Antibody Fv designs against an HMA domain-containing protein

An arginine projecting from a helix marked one side of the site on the target, an HMA domain-containing protein. Beyond it lay a histidine-cysteine loop and a strand bearing a glutamate. None of these binders was made or tested, and all structures and binding outcomes were computed.

Target sequence: MQNTLNLSVTGMHCGSCVRRVTTALEAVPGVQVQSVEVGLAHVAFDPDKATPQEIAASINRIGFQASIQ

Starting antibody Fv: VH: EVQLQQSGAELVRAGSSVKMSCKASGYTFTLFSINWVKQRPGQGLEWIGYIRPIDDITKYNEKFKGKTTLTVDKSSSTAYMQLRSLTSEDSAVYFCARYLPGTETLEFGYWGQGTTLTVSS VL: DISMTQGTSSLSARLGDRVTISCRASQDIDGELNWYQQKPDGTVSLLIYYADKLRSGVPSRFSGSGSGTDYSLTISTLEQEDIATYFCQQTESVPFTFGGGTKLEIK

Modelled complex:
């Protein structure tokens, strides 16, 4: 059973930024990236393996600011 | 199938405003931004900006600030672009476009058919 | 702003020829480069993204290459349906800028 999560991400305005955020999200166990674009991230996640807060934290750790939508 | 259907050609007088539309279908409208691109003969393509339907946040190419207003109507899955104070330099074909999902990069995978704007003096 | 320069504005070739279209960025764009095709009726479609990745459904005769500031689109065997204008676009830095286009004609 997978849940979905939408995140608003400040500062993500370039292709390399999108790639960095995608890589960070994919490193979180139980997370599957569905899309990342300018300022938006959409993921599926296994709630037994990850929480929305952990997912947002993975983006924040690389220097962006994620907000759960 | 993801589709972006744009409104028809416009012929307008200089000094006036115009509002054109881009109706999205085949996906959940609020999950993706809508980008706008201008094409003048001999000038190639110019990125105008985007709007995020989920929260109405916009980003504009500095060149188009003050000229352009981007809005959405979530209930009809439609994005709008308004151009003000029209001059002959605004005569162009205007496209809406959406990014491909899941590619780890930014690229316009879906394009509308374009709206031709002709500004007369 | 990063400017994108395509080496020629028009190019004529014969059916079956190998065609290469060039694109140069004014600074390193780290492979953040897309190629689009615009057919004569005005329809625009994505061919190549991230310099060398082929969009699903695009014929394999299309390929992209390059790095840094210099990029190319190659059509290995030109077909009639490839009559179009080809644009490169960088997405490394806003504003996302396009090359001026290369119009491909068959002679």
């Amino acid at each position: 059973m997978q849940n979905t999560l939408n995140l608003s991400v400040t500062g993500m305005h370039c292709g390399s930024c999108v790639r960095r955020v995608t890589t960070a999200l994919e490193a979180v166990p139980g997370v599957q990236v569905q899309s990342v674009e300018v300022g938006l991230a959409h993921v599926a996640f296994d709630p037994d393996k990850a929480t929305p807060q952990e997912i947002a934290a993975s983006i924040n750790r690389i220097g962006f600011q994620a907000s759960i939508q | 199938e993801v589709q972006l259907q744009q409104s028809g050609a416009e012929l307008v007088r200089a000094g006036s405003s115009v509002k054109m539309s881009c109706k999205a279908s085949g996906y959940t409208f609020t999950l993706f931004s809508i980008n706008w691109v201008k094409q003048r003969p001999g000038q190639g393509l110019e990125w105008i900006g985007y709007i995020r339907p989920i929260d109405d946040i916009t980003k504009y190419n500095e060149k188009f600030k003050g000229k352009t207003t981007l809005t959405v109507d979530k209930s009809s899955s439609t994005a709008y672009m308004q151009l003000r104070s029209l001059t002959s330099e605004d005569s162009a074909v205007y496209f809406c476009a959406r990014y491909l999902p899941g590619t780890e990069t930014l690229e316009f995978g879906y394009w509308g058919q374009g709206t031709t704007l002709t500004v007369s003096s | 702003d990063i400017s994108m320069t395509q080496g020629t504005s028009s190019l004529s070739a014969r059916l079956g020829d190998r065609v290469t279209i060039s694109c140069r960025a004014s600074q390193d764009i780290d492979g953040e480069l897309n190629w689009y095709q615009q057919k004569p009726d005005g329809t625009v479609s994505l061919l190549i993204y991230y310099a060398d990745k082929l969009r699903s459904g695009v014929p394999s005769r299309f390929s992209g290459s390059g790095s840094g500031t210099d990029y190319s689109l190659t059509i290995s065997t030109l077909e009639q349906e490839d009559i179009a204008t080809y644009f490169c676009q960088q997405t490394e830095s806003v504003p996302f800028t396009f090359g001026g286009g290369t119009k491909l004609e068959i002679k």

Residues were numbered sequentially along each chain, not by an antibody scheme. At the start, light-chain Asp30 and Glu32 formed salt bridges with that arginine, target Arg19, and light-chain Tyr50 lay against it. Heavy-chain Ser33 and Tyr99 met target Glu37, heavy-chain Arg52 reached target Ser8, Gly39 and Leu40, and heavy-chain Leu106 sat between helix and strand.

The first design carried heavy-chain p.Glu107Ile and ranked better than the start, becoming the incumbent. Neither side chain at this CDR-H3 position touched the target steadily, and heavy-chain Arg52 came off target Leu40. The contacts did not explain the gain.

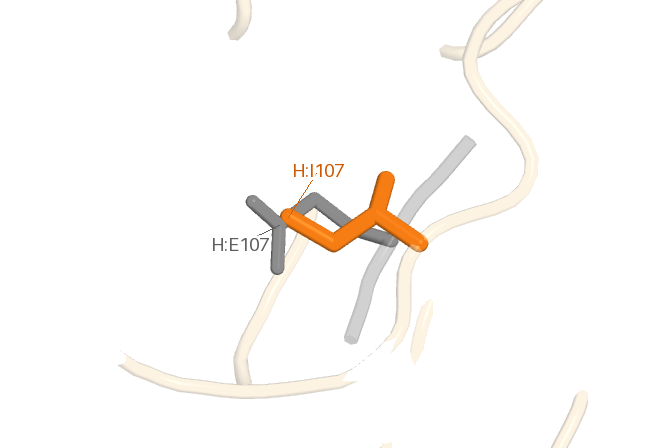
Heavy-chain p.Glu107Ile, with the old side chain gray and the new one orange; target residues, blue in close-ups, were too distant to draw. These views use one predicted model apiece and draw its polar contacts as dashes; some don't hold up in repeat predictions, and the text doesn't count them.

Heavy-chain p.Thr103Ser, also in CDR-H3, ranked worse than the incumbent. Threonine had rested on target Thr22 and Val33 and made a backbone hydrogen bond to Thr22, whereas serine kept only the Thr22 packing. Heavy-chain Thr105 gained a hold on target Val36, but other heavy-chain contacts lapsed. In this pose, threonine's methyl group probably helped fill the space beside Val33.

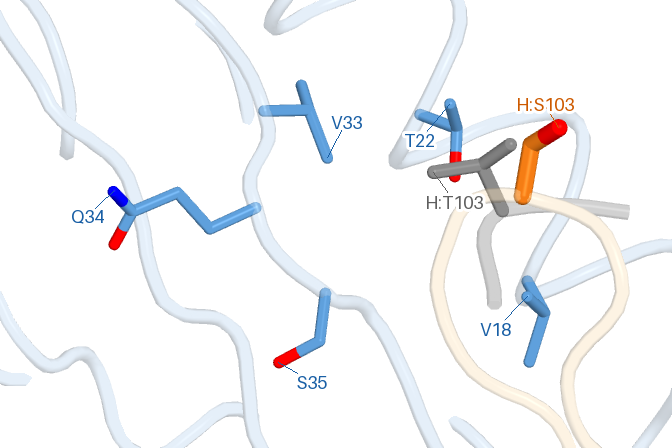
Heavy-chain p.Thr103Ser beside target Val18, Thr22 and Val33.

With heavy-chain p.Glu104Arg/light-chain p.Glu32Ile, the design was less likely to bind, by the model. The new CDR-H3 arginine lay along target Arg19 and Thr22 and formed a salt bridge with target Glu26. In CDR-L1, however, isoleucine gave up the salt bridge to target Arg19 and the hydrogen bond to the target Ser16 backbone. The new charge pair apparently did not offset the losses.

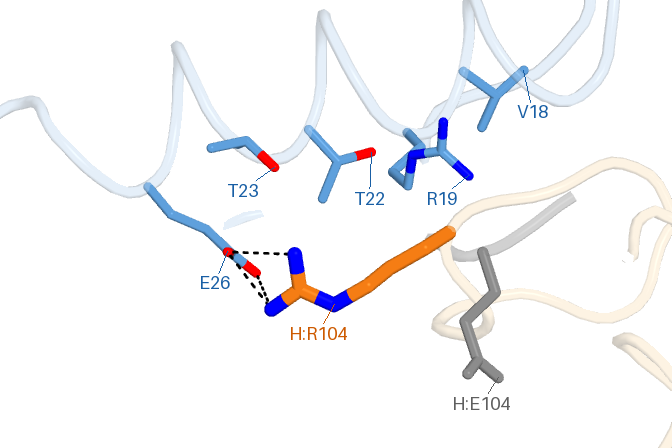
Heavy-chain p.Glu104Arg with target Arg19, Thr22 and Glu26.

On its own, light-chain p.Glu32Ile ranked worse. Isoleucine touched target Gly15 and Ser16, but could neither pair with Arg19 nor accept a hydrogen bond as glutamate had. Light-chain Glu92 picked up bonds to Gly15 and Ser16, while heavy-chain Glu104 lost its backbone bond to Arg19. The likely cost was that Arg19 lost partners and received nothing in exchange.

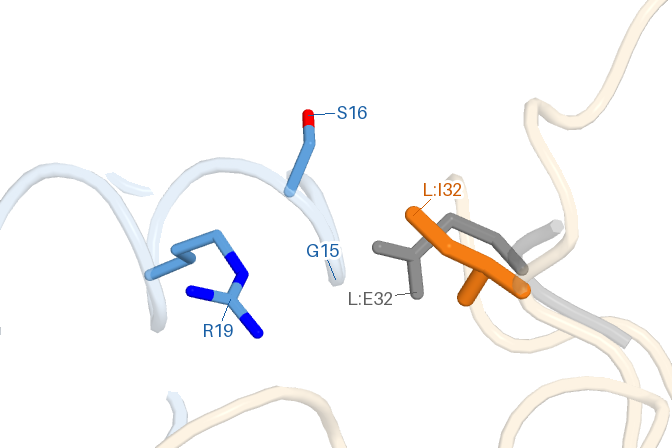
Light-chain p.Glu32Ile with target Gly15, Ser16 and Arg19.

Heavy-chain p.Thr103Ile/light-chain p.Thr91Leu ranked far worse, and the model could not place the antibody reliably. In the incumbent, the heavy-chain threonine had met target Thr22 and Val33, and the CDR-L3 threonine had bonded backbone to backbone with target Gly15. Larger nonpolar side chains may have crowded these close approaches, though neither edit could be blamed separately.

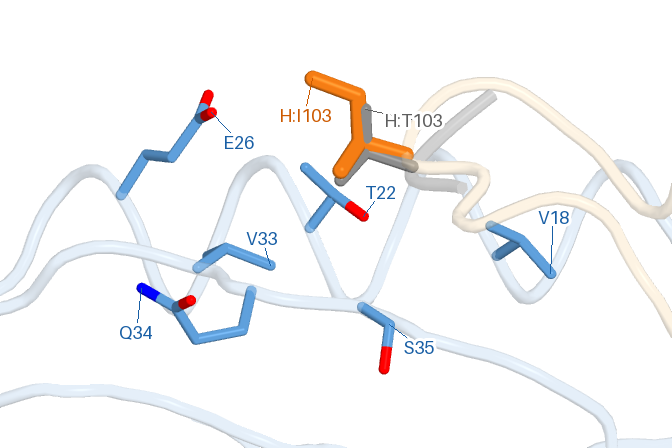
Heavy-chain p.Thr103Ile near target Thr22, Glu26 and Val33.

In CDR-H2, heavy-chain p.Arg52Tyr/p.Ile54Phe made binding far less likely, by the model, and left no dependable pose. Arginine had hydrogen-bonded to target Ser8 and the backbones of Val9 and Gly39, while isoleucine had lain on target Leu40 and Gln69. Rigid aromatic rings plausibly could not reproduce that mix of flexible hydrogen bonding and compact packing.

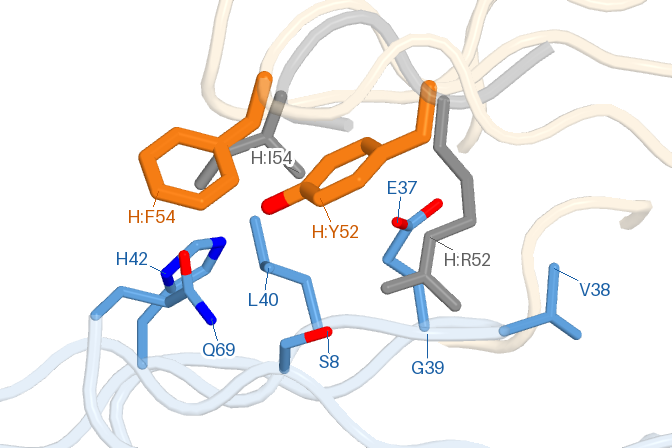
Heavy-chain p.Arg52Tyr/p.Ile54Phe laid onto the earlier design's pose, with target Ser8, Gly39, Leu40 and Gln69.

The design with heavy-chain p.Ile54Leu ranked worse. Leucine reached the same target residues as isoleucine, Leu40 and Gln69. Heavy-chain Arg52 regained Leu40, and heavy-chain Tyr99 lost target Val38. Side-chain branching may have mattered, but the contacts offered no clear cause.

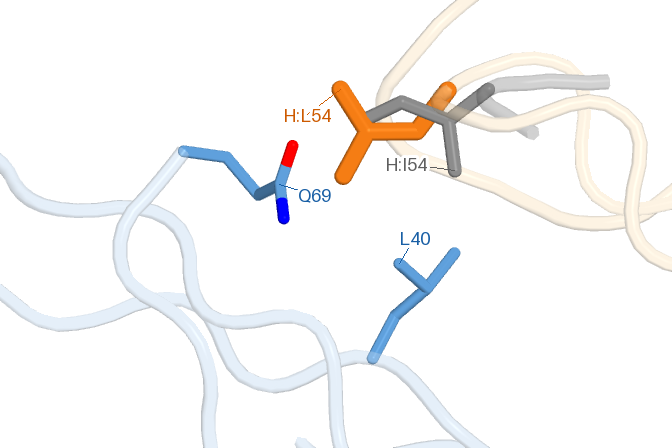
Heavy-chain p.Ile54Leu beside target Leu40 and Gln69.

Heavy-chain p.Thr103Ser/light-chain p.Glu32Ile ranked better and became the incumbent, although each edit alone had ranked worse. The pose shifted. Serine hydrogen-bonded to target Glu26 in place of threonine's contacts with Thr22 and Val33, and isoleucine now lay against target Arg19 as well as Gly15 and Ser16. Heavy-chain Leu31 and Phe32 engaged target Ser35, and heavy-chain Arg52 traded bonds to target Ser8 and Val9 for the Val38 backbone. Together the edits seemingly allowed a seating that neither reached alone, in which nonpolar packing on Arg19 replaced the salt bridge.

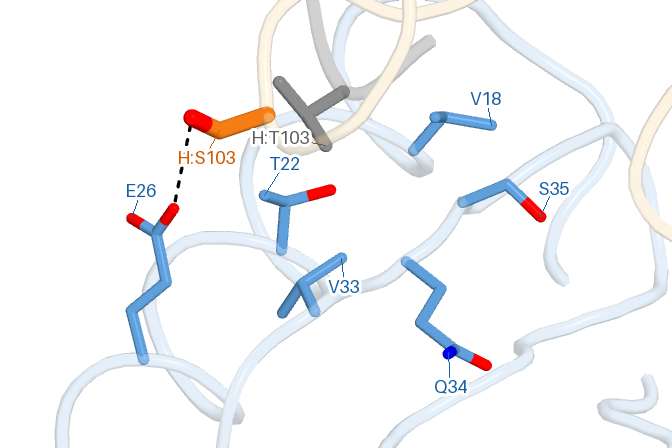
Heavy-chain p.Thr103Ser with target Thr22, Glu26 and Val33.

Against this incumbent, heavy-chain p.Leu31Phe/p.Leu106Arg ranked far worse. In CDR-H1, phenylalanine preserved leucine's contacts with target Ser35 and His42 and added Gln34. In CDR-H3, arginine left target Val18, Glu37 and Val38 for Cys14 and Gly15. Light-chain Lys53 also came near the like charge of target Arg19. Losing leucine's cover over the valines was the likelier cause, though it was not isolated.

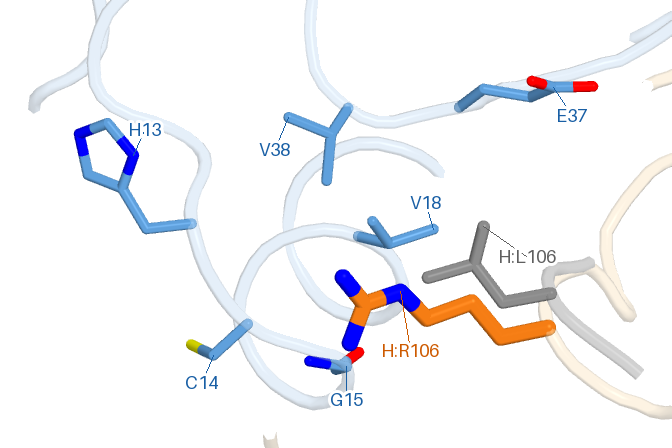
Heavy-chain p.Leu106Arg among target Cys14, Gly15, Val18, Glu37 and Val38.

The model rated heavy-chain p.Tyr99Gln/light-chain p.Tyr50Asp far less likely to bind and found no trustworthy placement. The CDR-H3 tyrosine had leaned on target Glu37, and the CDR-L2 tyrosine on target Arg19. Although aspartate offered Arg19 an opposite charge, the result suggested that at least one of the broad rings was worth more than a smaller polar group.

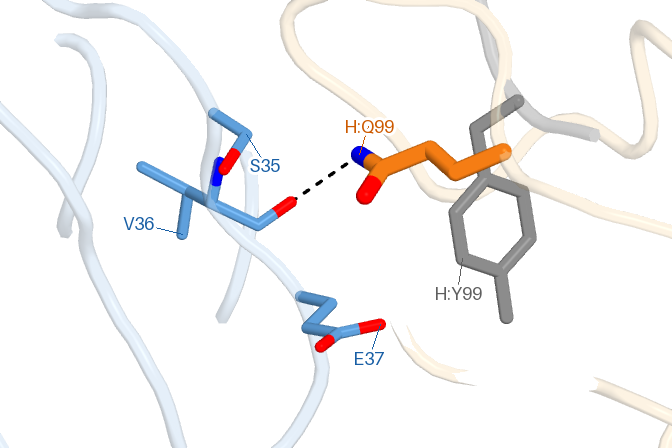
Heavy-chain p.Tyr99Gln with target Ser35, Val36 and Glu37.

Heavy-chain p.Ser33Lys, in CDR-H1, ranked far worse. Serine had hydrogen-bonded to target Glu37 through both backbone and hydroxyl. Lysine replaced those bonds with packing and a salt bridge, and heavy-chain Arg52 also paired with Glu37, but neighbouring heavy-chain Leu31 and Phe32 lost their grip around target Ser35 and His42. The long side chain probably kept the loop from sitting close to the strand.

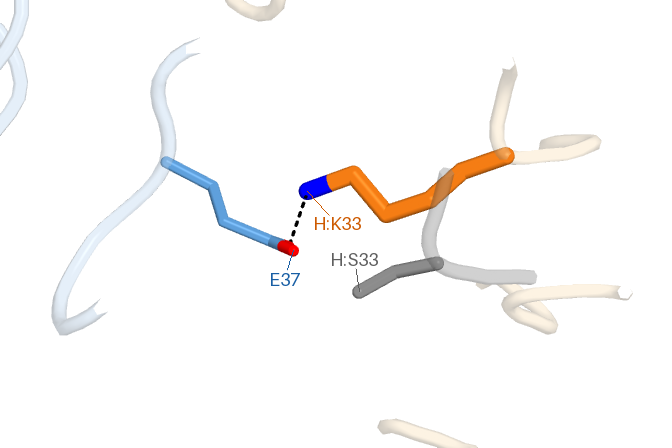
Heavy-chain p.Ser33Lys beside target Glu37.

Heavy-chain p.Tyr50Phe left the ranking about unchanged, and the incumbent stayed. This CDR-H2 tyrosine had only grazed target Val38, whereas phenylalanine settled against it, and light-chain Thr91 gained a backbone bond to target Gly15. The hydroxyl appeared to contribute little.

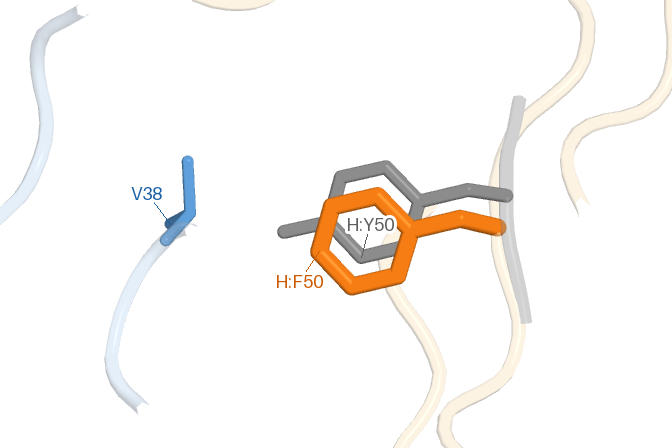
Heavy-chain p.Tyr50Phe beside target Val38.

In CDR-H3, heavy-chain p.Pro101Ser/p.Gly102Arg ranked worse. Proline had brushed target Gln34, and serine made no lasting contact. Glycine's backbone bond to the Gln34 backbone gave way to arginine packing against target Gln32 and Gln34, and CDR-H1 lost contacts with target Ser35 and His42. Proline and glycine have unusual backbone preferences, so the pair may have shaped the loop to meet the strand.

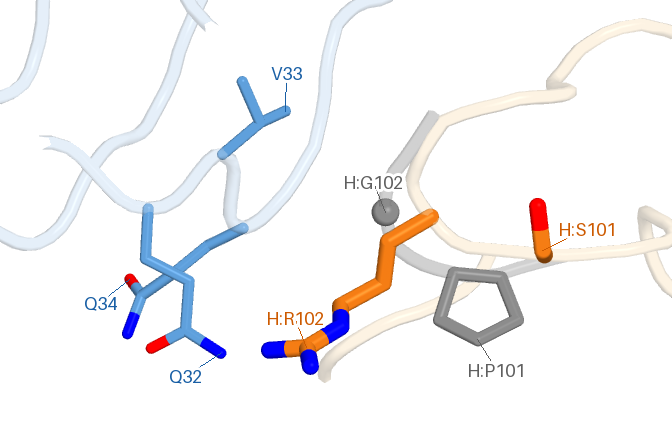
Heavy-chain p.Pro101Ser/p.Gly102Arg with target Gln32, Val33 and Gln34.

With heavy-chain p.Leu106Tyr, binding became far less likely, by the model. Tyrosine kept leucine's contacts with target Val18 and Val38, exchanged Glu37 for Gly15, and hydrogen-bonded to the Val38 backbone. Meanwhile, light-chain Glu92 lost its side-chain bond to the Gly15 backbone. Taken with the earlier arginine, this suggested a space suited to leucine and intolerant of larger, more polar residues.

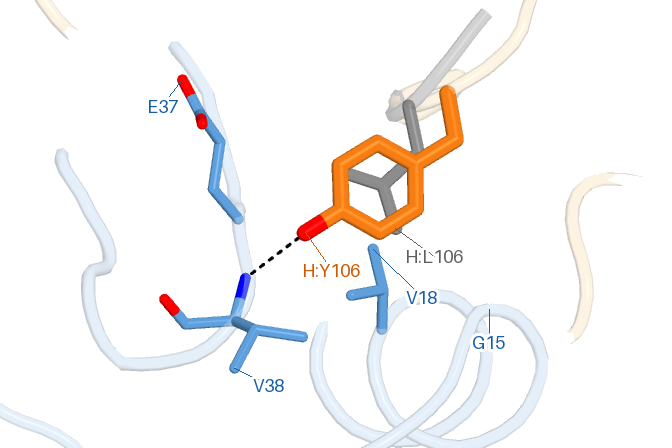
Heavy-chain p.Leu106Tyr among target Gly15, Val18, Glu37 and Val38.

The design carrying heavy-chain p.Phe32His/light-chain p.Ile32Asn ranked worse, and its pose moved. Histidine hydrogen-bonded to target Glu37, whereas phenylalanine had rested on Ser35. Asparagine kept target Gly15 and bonded to Arg19 but lost isoleucine's packing on Ser16 and Arg19. Heavy-chain Ser33 lost its side-chain bond to Glu37, and heavy-chain Leu31 left target Ser35 and His42. The new polar contacts seemed to displace better ones.

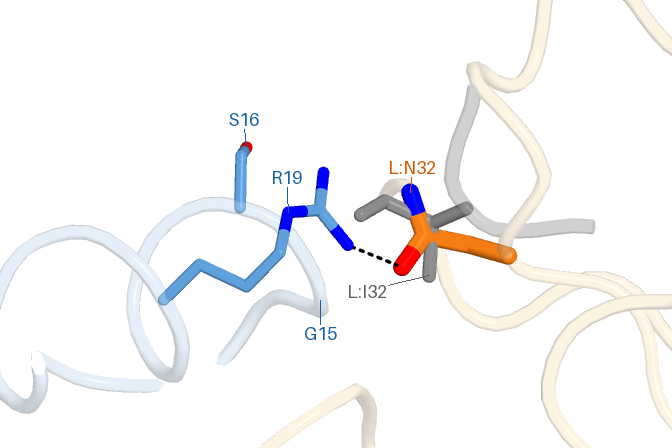
Light-chain p.Ile32Asn with target Gly15, Ser16 and Arg19.

Light-chain p.Val94Thr/p.Pro95Thr, in CDR-L3, ranked better and was carried forward in the incumbent. Valine had by then no steady contact, but threonine in its place lay against target His13 and Val38, and light-chain Thr91 regained its backbone bond to target Gly15. Position 95 had no lasting target contact before or after. Removing proline may have let the loop settle closer, though the two edits were never separated.

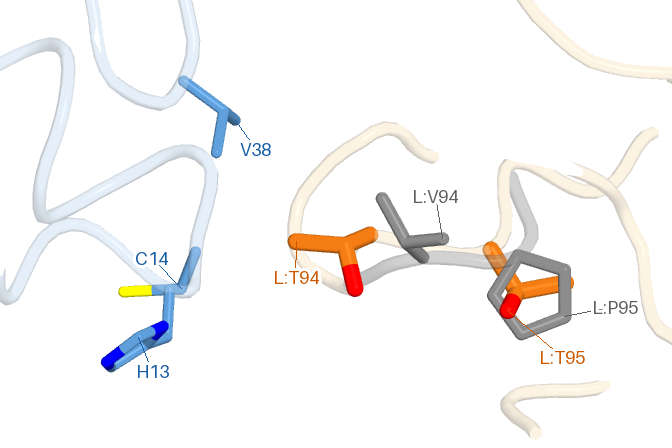
Light-chain p.Val94Thr/p.Pro95Thr near target His13, Cys14 and Val38.

Heavy-chain p.Ser33Thr/p.Arg52Trp ranked far worse, with no pose certain enough to interpret. In the incumbent, serine had bonded to target Glu37, while arginine had bonded to the target Val38 backbone and lain on Leu40. An added methyl group, a bulky indole or both may have disrupted that fit, consistent with earlier edits at these positions.

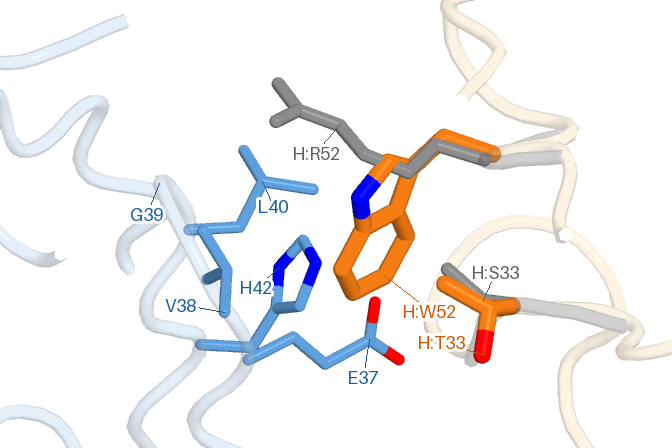
Heavy-chain p.Ser33Thr/p.Arg52Trp laid onto the earlier design's pose, with target Glu37, Val38 and Leu40.

By the model, light-chain p.Tyr50Gln/p.Glu92Asn was far less likely to bind. Glutamine scarcely reached target Arg19, where tyrosine had packed. Glutamate had touched target Cys14 and hydrogen-bonded to Gly15 and Ser16, but asparagine only skimmed them. The pose shifted, giving light-chain Asp30 a salt bridge to Arg19 while CDR-H3 lost bonds to the target Gln34 and Val36 backbones. A carboxylate suits the free backbone amides at the start of a helix, so its removal probably contributed.

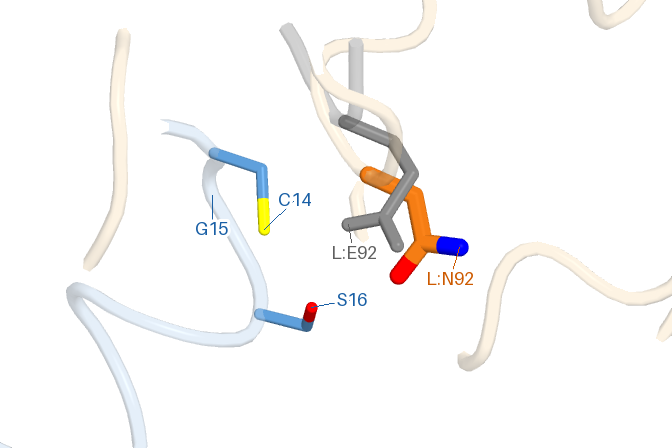
Light-chain p.Glu92Asn with target Cys14, Gly15 and Ser16.

The best design overall combined heavy-chain p.Thr103Ser/p.Glu107Ile with light-chain p.Glu32Ile/p.Val94Thr/p.Pro95Thr. It ranked far better than the start, and its interface was predicted with moderate confidence.

Final sequence: VH: EVQLQQSGAELVRAGSSVKMSCKASGYTFTLFSINWVKQRPGQGLEWIGYIRPIDDITKYNEKFKGKTTLTVDKSSSTAYMQLRSLTSEDSAVYFCARYLPGSETLIFGYWGQGTTLTVSS VL: DISMTQGTSSLSARLGDRVTISCRASQDIDGILNWYQQKPDGTVSLLIYYADKLRSGVPSRFSGSGSGTDYSLTISTLEQEDIATYFCQQTESTTFTFGGGTKLEIK

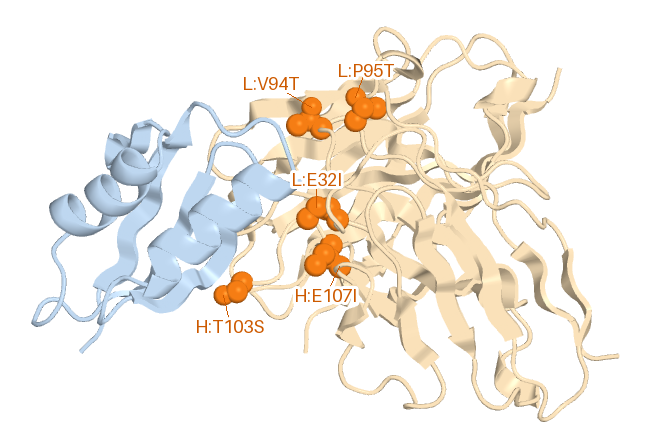
The whole final complex, with the target pale blue, the binder pale orange and side chains that differed from the start as orange spheres.

Along the target strand from Gln34 to Glu37, the predictions favored close hydrogen bonding from heavy-chain Leu31, Ser33, Gly102 and Thr105. Target Glu37 was best met by the small hydroxyl of Ser33, with the ring of heavy-chain Tyr99 alongside. They also favored a medium aliphatic residue, heavy-chain Leu106, against target Val18, and heavy-chain Arg52 and Ile54 beside target Leu40.

At the target helix, they favored the carboxylate of light-chain Glu92 at Gly15 and Ser16, and packing on Arg19 from light-chain Tyr50 and Ile32. That isoleucine helped only together with heavy-chain Ser103, which reached target Glu26. The light-chain Thr94 and Thr95 pair near target His13 was preferred, as was heavy-chain Ile107 despite its lack of steady contact. Several of these preferences rested on paired edits alone.

The changes to avoid, by these predictions, were larger side chains at heavy-chain positions 33 and 106, aromatics at heavy-chain position 52, and smaller polar replacements for the tyrosines on target Glu37 and Arg19. A new salt bridge did not make up for losing the close fit already there.